Fitting a minibinder to a staphylococcal N-acetyltransferase

A surface that mixes oily and charged groups poses an awkward chemical problem. A binder has to cover the hydrocarbon while offering something to each polar group that it pulls away from water. The site considered here, on an N-acetyltransferase from Staphylococcus, was that kind of surface, with leucine, proline and tyrosine lying among lysines, asparagines and a glutamate. Every complex described here was modeled, and every binding outcome is a prediction drawn from those models, with nothing measured.

The target sequence: MNIKLVNTFDDRDLDSIYKTYHSVGWMNHNKDNIRSILKNSTHVVFALHNDKVIGVGRALSDGVFNAAIYDVIVRPEYQNLKIGSRIVNDLLEQIGDVSCIHLISTSGKLDFYRKLGFSKLKTGMAIYQSEKLKIEYTES

The starting design, a 66-residue minibinder: GILSFDEFRDIYKEKEDAEEDDEEQQRMEQIMYNVIDAKEDLDENNPTKEIEVDLGGEIYRVRLER

Backbone model:
């Protein structure tokens, strides 16, 4: 098994990262936006196979109290090979000892995150600028 | 019949989800990596390939395409 995890964004990997975002249907993520969100993230992880980025994860942490995990993505052909777990565990190790590490899970991923030590939140609040997403993911 | 890569991956997901033995899970993962590597080895001169894969004691015929 030749999967390598790296924790630095290299601009030479941008084309491959772009393909990884698009492989799971995130078609609104252009290269400029991807570069921006990766550079603004405090922690990143990339899973490489045969010099291609086939998995991505990122986090925003204040280093003391709170961190959030975003964009845990694995190309479809590499899914169910525990790469998503390796990505999240790598982010948790990088974030280290803060009071709270949280995320908003997509449908069908609750058991995945529970096995990694997450618990479902009792109170979550969000503003979605998209009315479609607000209807899909919130109670009112 | 002959499965596509996507059809084989769906079967793999079902078997992997059901498997509780760590050693068997590792063997299944290696089999899937071998199939992925075979697909990635295709090129414009050899754009398709048919392989036989033993997964969990069952033989699957898989047609790989670029």
């Amino acid at each position: 098994m030749n999967i390598k995890l790296v924790n630095t964004f290299d601009d030479r990997d941008l084309d491959s990262i772009y393909k990884t975002y698009h492989s799971v249907g995130w078609m609104n993520h252009n290269k400029d936006n991807i570069r921006s969100i990766l550079k603004n993230s405090t922690h990143v992880v990339f899973a490489l196979h045969n010099d291609k980025v086939i998995g991505v994860g990122r986090a925003l942490s204040d280093g003391v109290f709170n961190a959030a995990i975003y964009d845990v993505i694995v190309r479809p052909e590499y899914q169910n090979l525990k790469i998503g777990s390796r990505i999240v565990n790598d982010l948790l190790e990088q974030i280290g000892d803060v009071s709270c590490i949280h995320l908003i899970s997509t449908s069908g991923k609750l058991d995945f995150y529970r096995k990694l030590g997450f618990s479902k939140l009792k109170t979550g609040m969000a503003i979605y600028q998209s009315e479609k997403l607000k209807i899909e993911y919130t109670e009112s | 019949g002959i499965l596509s890569f996507d059809e084989f991956r769906d079967i793999y997901k079902e078997k992997e989800d059901a498997e509780e033995d760590d050693e068997e899970q590792q063997r299944m993962e290696q089999i899937m990596y071998n199939v992925i590597d075979a697909k990635e080895d295709l090129d414009e001169n050899n754009p398709t390939k048919e392989i036989e894969v033993d997964l969990g004691g069952e033989i699957y015929r898989v047609r790989l395409e670029r």

The binder met the target with two helices. On the first, F5, R9, Y12 and K13 ran along the target's P76, E77, N80 and L81. On the second, Q25 and E29 engaged the target's K82, while M32, Y33 and I36 covered a patch formed by M1, I3, Y78 and L81. Farther along, the binder's D37 and E40 reached the target's H49 and K52. A script chose the mutations, building each mutant on the current lead, initially this design.

The first mutant combined K to F at position 13 with D to L at position 37, and was predicted to bind about as tightly as the current lead. The binder adopted a different pose. K13 had rested against the target's N80, whereas F13 met M1, H49, E77 and Y78. L37 lost the aspartate's hydrogen bond to H49 and found no steady partner. A different arrangement had brought no advantage, so neither mutation was kept.

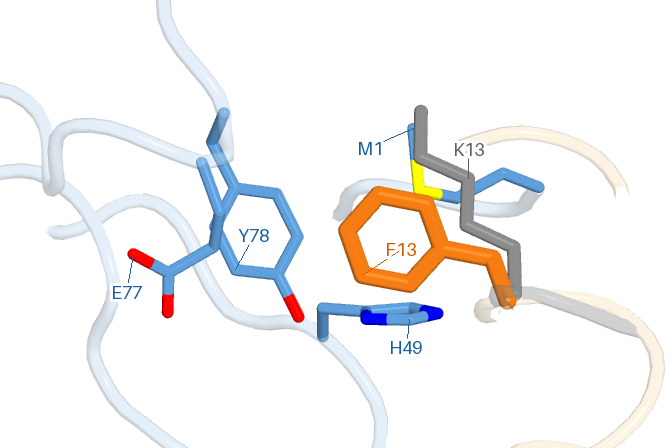
K to F at position 13 near target M1, H49, E77 and Y78, with the old binder overlaid on the new pose (old side chain gray, new one orange, target residues blue). Here and below, any dashes link polar atoms that lie close in one sampled model; a bond that most other predictions lack is treated as absent in the text.

With R to P at position 9 and Y to W at position 33, the predicted hold on the target was far looser. R9 had touched the target's P76, and Y33 had covered M1, I3 and L81, but the mutant had no reliable placement. Proline could have disrupted the first helix, or tryptophan could have crowded the patch.

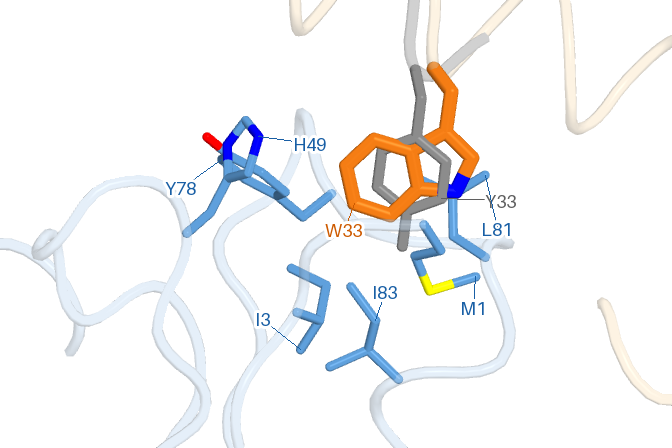
Y to W at position 33, with target M1, I3, Y78 and L81.

Next came F to W at position 5 and E to Q at position 29, and the computed affinity seemed about the same. The larger ring still lay against the target's E77. Q29 stayed beside L81 and K82 but gave up the salt bridge to K82. New hydrogen bonds from the binder's K13 and Y33 to the target backbone may have compensated. The starting design remained the current lead.

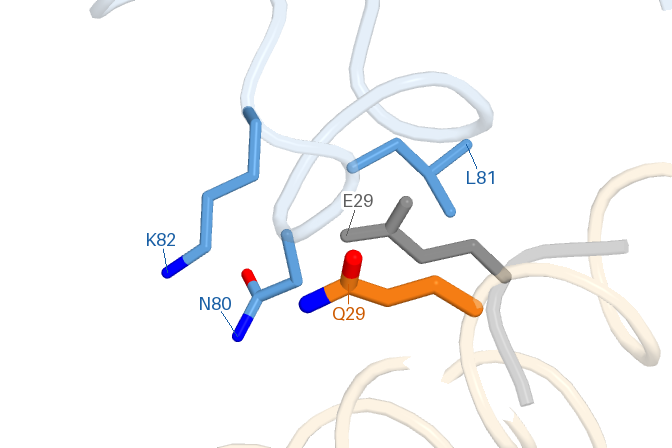
E to Q at position 29, with target N80, L81 and K82.

Y to F at position 12, Y to K at position 33 and E to R at position 40 probably left the binder far weaker, according to the model. No dependable complex emerged. Phenylalanine lacked the hydroxyl available for Y12's hydrogen bond to the target's N80 backbone, lysine brought charge to an oily patch, and arginine replaced the salt-bridge partner of K52 with a like charge. Any of these could have contributed.

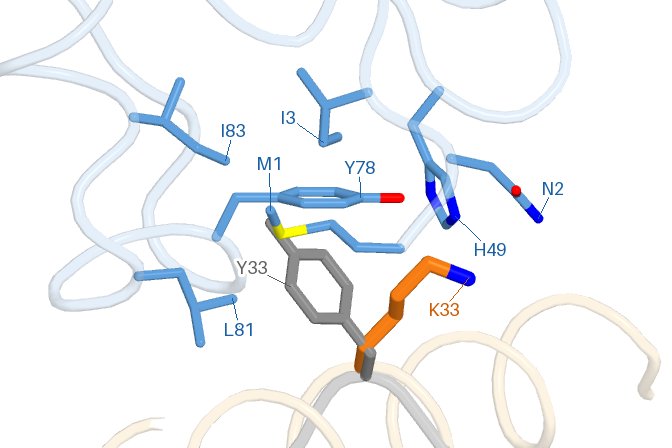
Y to K at position 33, overlaid on the earlier pose, with target M1, I3 and L81.

Following E to Y at position 16, E to V at position 19 and D to E at position 22, the binder was expected to bind more tightly. At the end of the first helix, E16 had only grazed the target's N80 and K82, while Y16 settled against N80. Positions 19, in a loop, and 22, on the second helix, had no steady contact before or after. The ring offered a plausible explanation, though it was not tested alone. This mutant became the current lead.

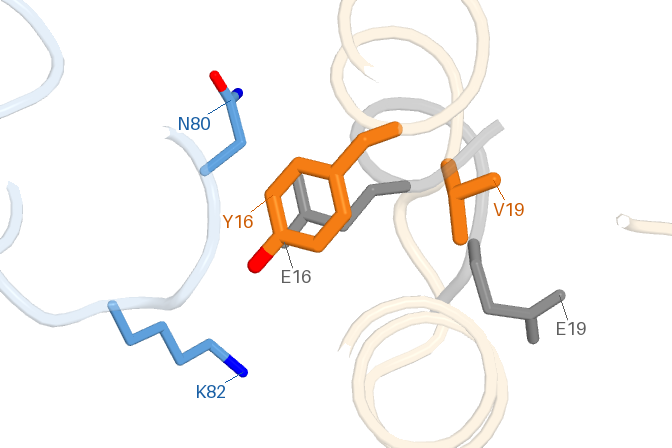
E to Y at position 16 and E to V at position 19, with target N80 and K82.

The next mutant carried Y to A at position 12, Y to F at position 16 and Y to K at position 33, and was a far looser binder in the prediction. These tyrosines had contacted the target's N80, L81 and M1, and without them the model found no convincing pose. Alanine removed both ring and hydroxyl at position 12, and lysine again faced the oily patch, so little could be concluded about F16.

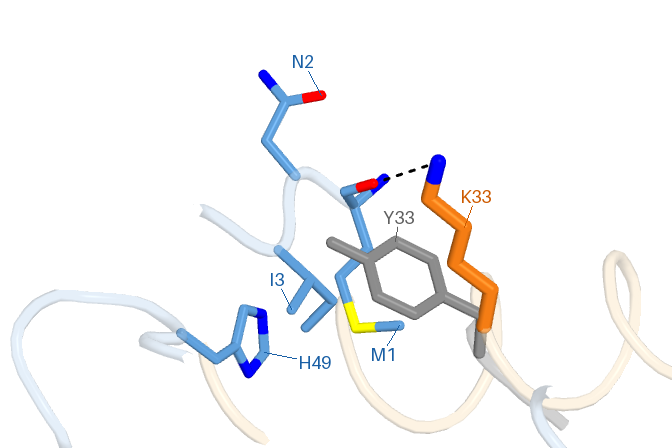
Y to K at position 33, with target M1, N2, I3 and H49.

Judged against the current lead, R to V at position 9 gave a far firmer predicted hold. R9 had stretched across the target's P76 and E77, while V9 touched only E77. One helical turn away, the binder's K13 gained contacts with P76 and Q79, and its backbone formed a hydrogen bond to N80. Removing the long, flexible arginine may have let the helix seat more closely. Valine was carried forward.

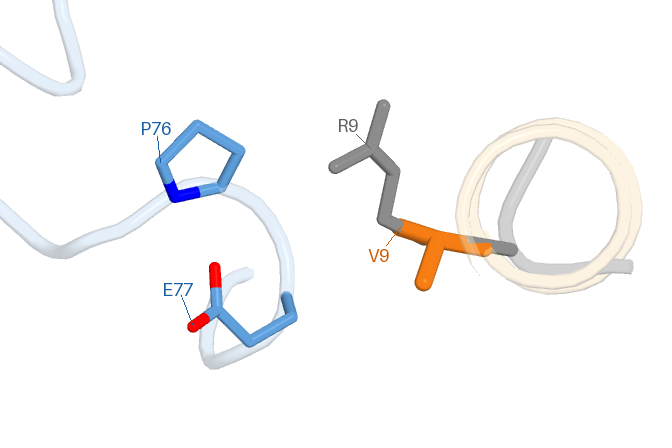
R to V at position 9, with target P76 and E77.

Y to L at position 33 seemingly left the modeled affinity unchanged. Leucine kept the contact with the target's L81 and let go of M1 and I3, suggesting that a smaller hydrophobic side chain could do the essential work here. The current lead retained its tyrosine.

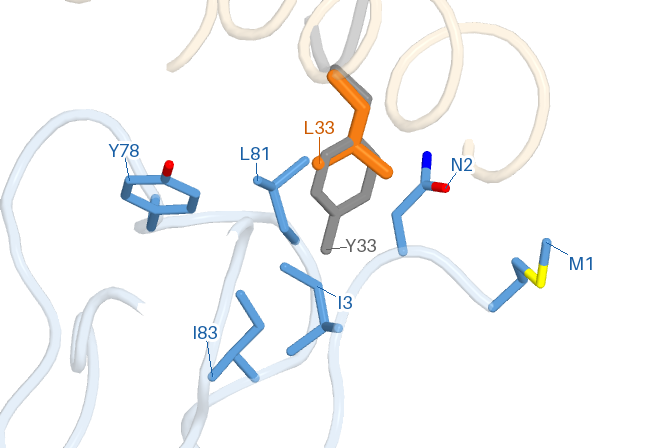
Y to L at position 33, with target M1, I3, Y78 and L81.

Pairing Y to L at position 33 with E to D at position 40 probably tightened binding, by the model's account. L33 again touched just L81. D40 preserved the salt bridge to the target's K52 and added a hydrogen bond to N50, while the binder's D37 also reached N50 and I36 met E77. Since leucine alone had been neutral, the shorter acid appeared responsible, at least alongside L33, perhaps by drawing this end of the helix inward. Both mutations entered the current lead.

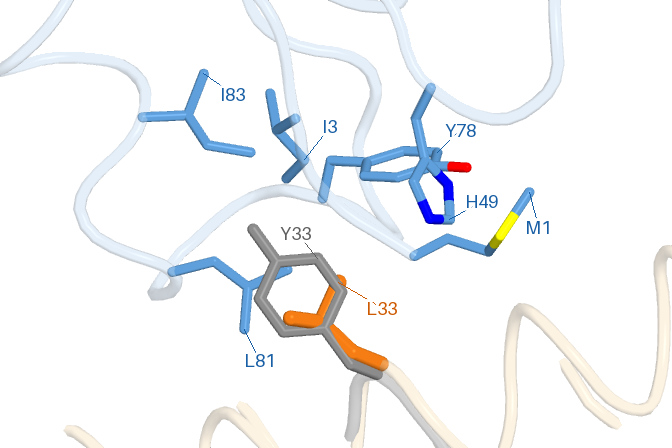
Y to L at position 33, with target M1, I3, H49, Y78 and L81.

After Y to W at position 16, the binder was expected to bind far less tightly. Tryptophan still lay against the target's N80, but other contacts disappeared: binder Y12 with L81, D17 with N80, and Q25 with K82. The bulkier ring seemed to keep its own contact at its neighbors' expense.

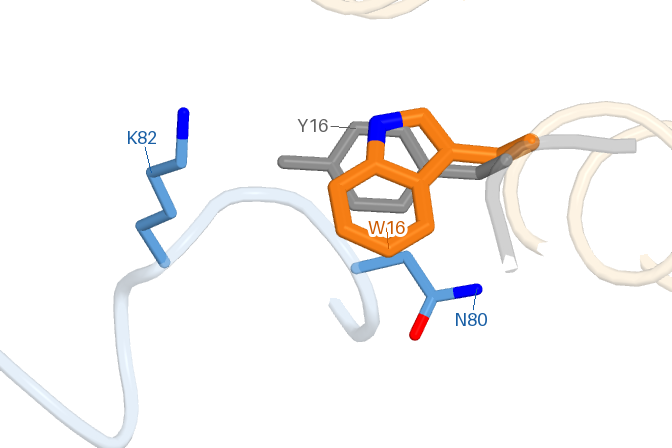
Y to W at position 16, with target N80 and K82.

E to D at position 29, I to T at position 36 and D to Q at position 37 together produced a far looser predicted binder. The pose shifted. D29 left the target's L81 and K82 for M1, T36 made a hydrogen bond to E77, and Q37 traded H49 and N50 for K52. The binder's Y12 also lost its hydrogen bond to the N80 backbone. The new polar contacts apparently could not replace the old arrangement.

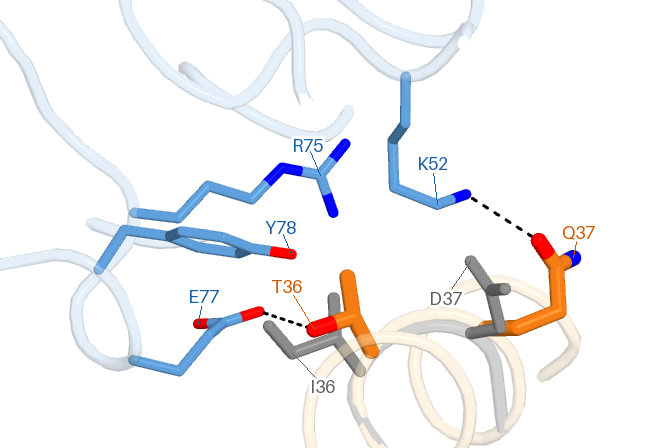
I to T at position 36 and D to Q at position 37, with target K52, R75, E77 and Y78 and the old binder overlaid on the new pose.

With E to P at position 22, Q to E at position 25 and E to R at position 29, the computed hold was far weaker than the current lead's. Position 22 still had no steady contact. E25 lost the hydrogen bond to the target's K82, R29 lost the salt bridge to it, and the binder's Y12 came away from N80 and L81. Repulsion between R29 and K82 was a plausible cause, though the proline could also have altered the helix.

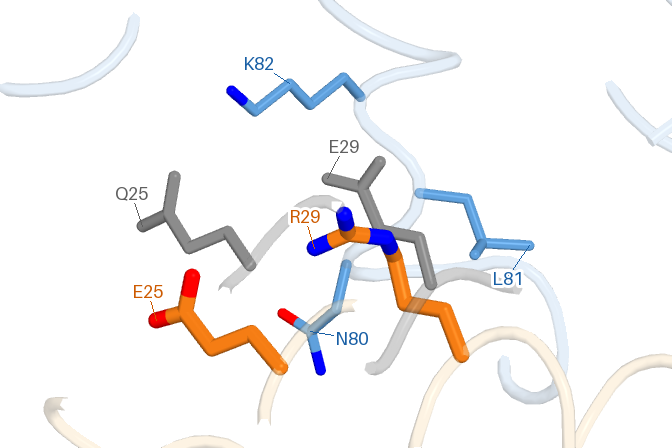
E to R at position 29 and Q to E at position 25, with target N80, L81 and K82.

For Y to D at position 16, I to Y at position 36 and D to W at position 40, the predicted affinity was far lower. The mutant could not be placed with confidence. It had lost the ring beside the target's N80 and the acid facing N50 and K52, and it carried a larger residue where I36 had fitted against E77 and Y78. The effects could not be separated.

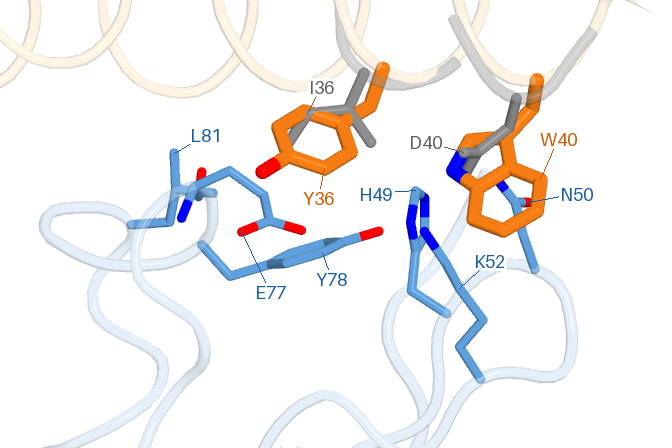
I to Y at position 36 and D to W at position 40, overlaid on the earlier pose, with target N50, K52, E77 and Y78.

F to Y at position 5, Y to S at position 16 and D to Q at position 37 left the modeled binding far weaker. Y5 still met the target's E77, but S16 hardly reached N80, and Q37 kept N50 while losing H49 and M1. The binder's Y12 and K13 lost contacts with N80 and P76, respectively. Both helices seemed less well supported.

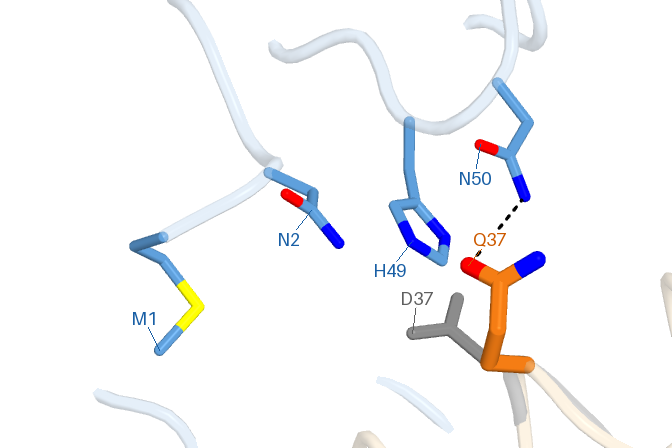
D to Q at position 37, with target M1, N2, H49 and N50.

Following D to Q at position 40, the binder was expected to bind less tightly. Glutamine formed hydrogen bonds to the target's N50 and Y78 but could not make the salt bridge to K52. The charge appeared to be worth more than the added hydrogen bond.

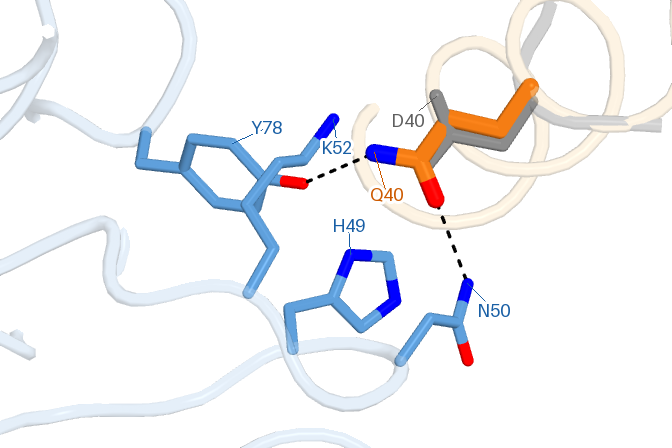
D to Q at position 40, with target H49, N50, K52 and Y78.

Another mutant joined Q to D at position 25 with D to L at position 40, and was predicted to be a looser binder. D25 turned a hydrogen bond with the target's K82 into a salt bridge, but L40 lost N50 and only skimmed K52. The pose moved, taking the binder's F5 and V9 off E77. The new ion pair evidently did not offset these losses.

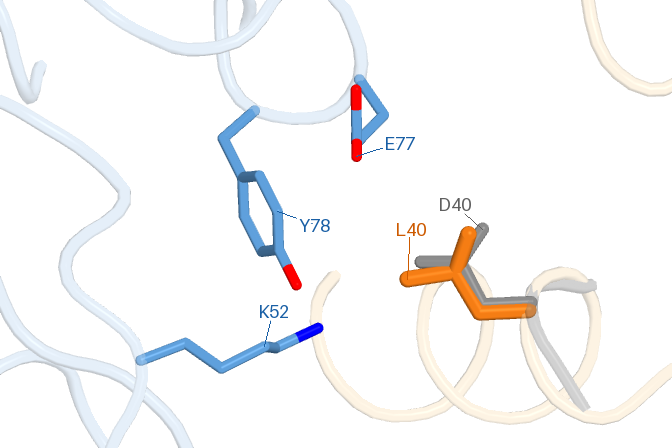
D to L at position 40, with target K52, E77 and Y78 and the old binder overlaid on the new pose.

Against the current lead, D to G at position 17 gave a predicted hold neither firmer nor looser. The hydrogen bond to the target's N80 vanished, as did the binder's K13 side-chain packing there, suggesting that these contacts were dispensable. The aspartate stayed.

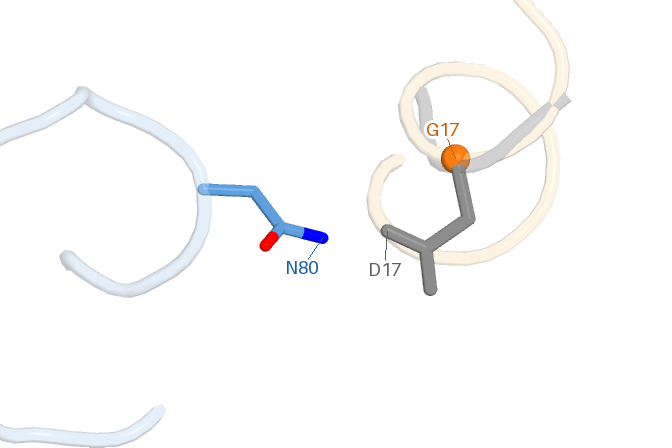
D to G at position 17, with target N80.

With D to N at position 40, the computed affinity seemed lower. Asparagine was nearly the same size and shape as aspartate, yet it lost the bonds to the target's N50 and K52 and only brushed the surface. That again pointed to the negative charge.

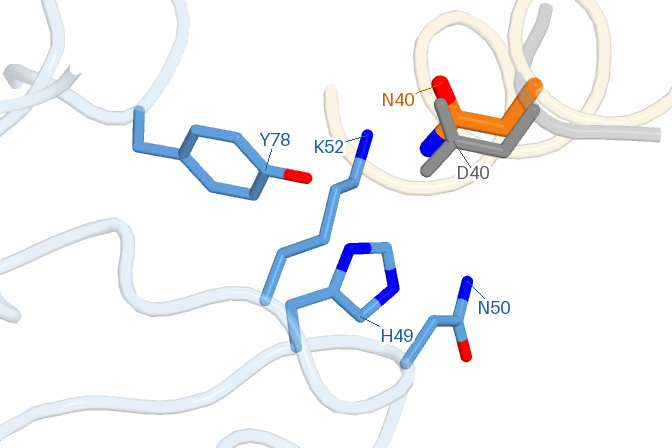
D to N at position 40, with target H49, N50, K52 and Y78.

The best design overall therefore carried V9, Y16, V19, E22, L33 and D40. It had a confidently modeled interface and was predicted to bind far more tightly than the start.

The final sequence: GILSFDEFVDIYKEKYDAVEDEEEQQRMEQIMLNVIDAKDDLDENNPTKEIEVDLGGEIYRVRLER

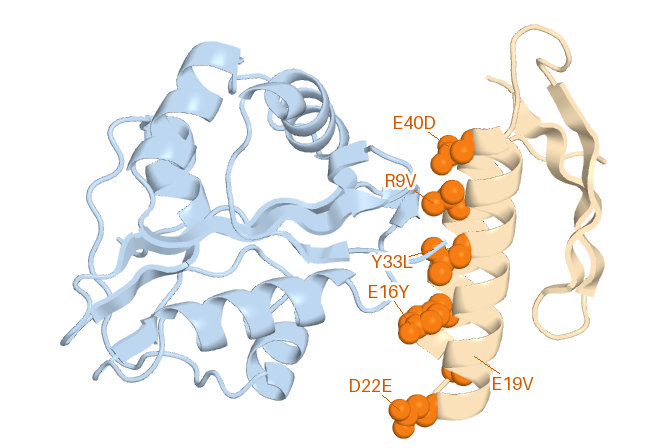
The final complex, with the target pale blue, the binder pale orange and the side chains that differ from the start as orange spheres.

On the first helix, the predictions favored compact valine over arginine at position 9, with Y12 and K13 engaging the target's stretch from P76 to L81. Y12 was never changed alone, but lost contacts in several of the weaker modeled complexes. Position 16 did best with tyrosine against N80, and tryptophan there was costly.

On the second helix, they favored hydrophobic M32, L33 and I36 over the target's L81 and Y78, with tyrosine also acceptable at position 33. Polar residues flanked them: Q25 and E29 facing K82, and D37 facing H49 and N50. The clearest preference was for a short acid at position 40, pairing with K52 and reaching N50, where neutral amides fell short. On the weaker evidence of combined mutations, the predictions also favored avoiding prolines in the helices, lysine against the oily patch, and positive charges opposite the target's K52 and K82.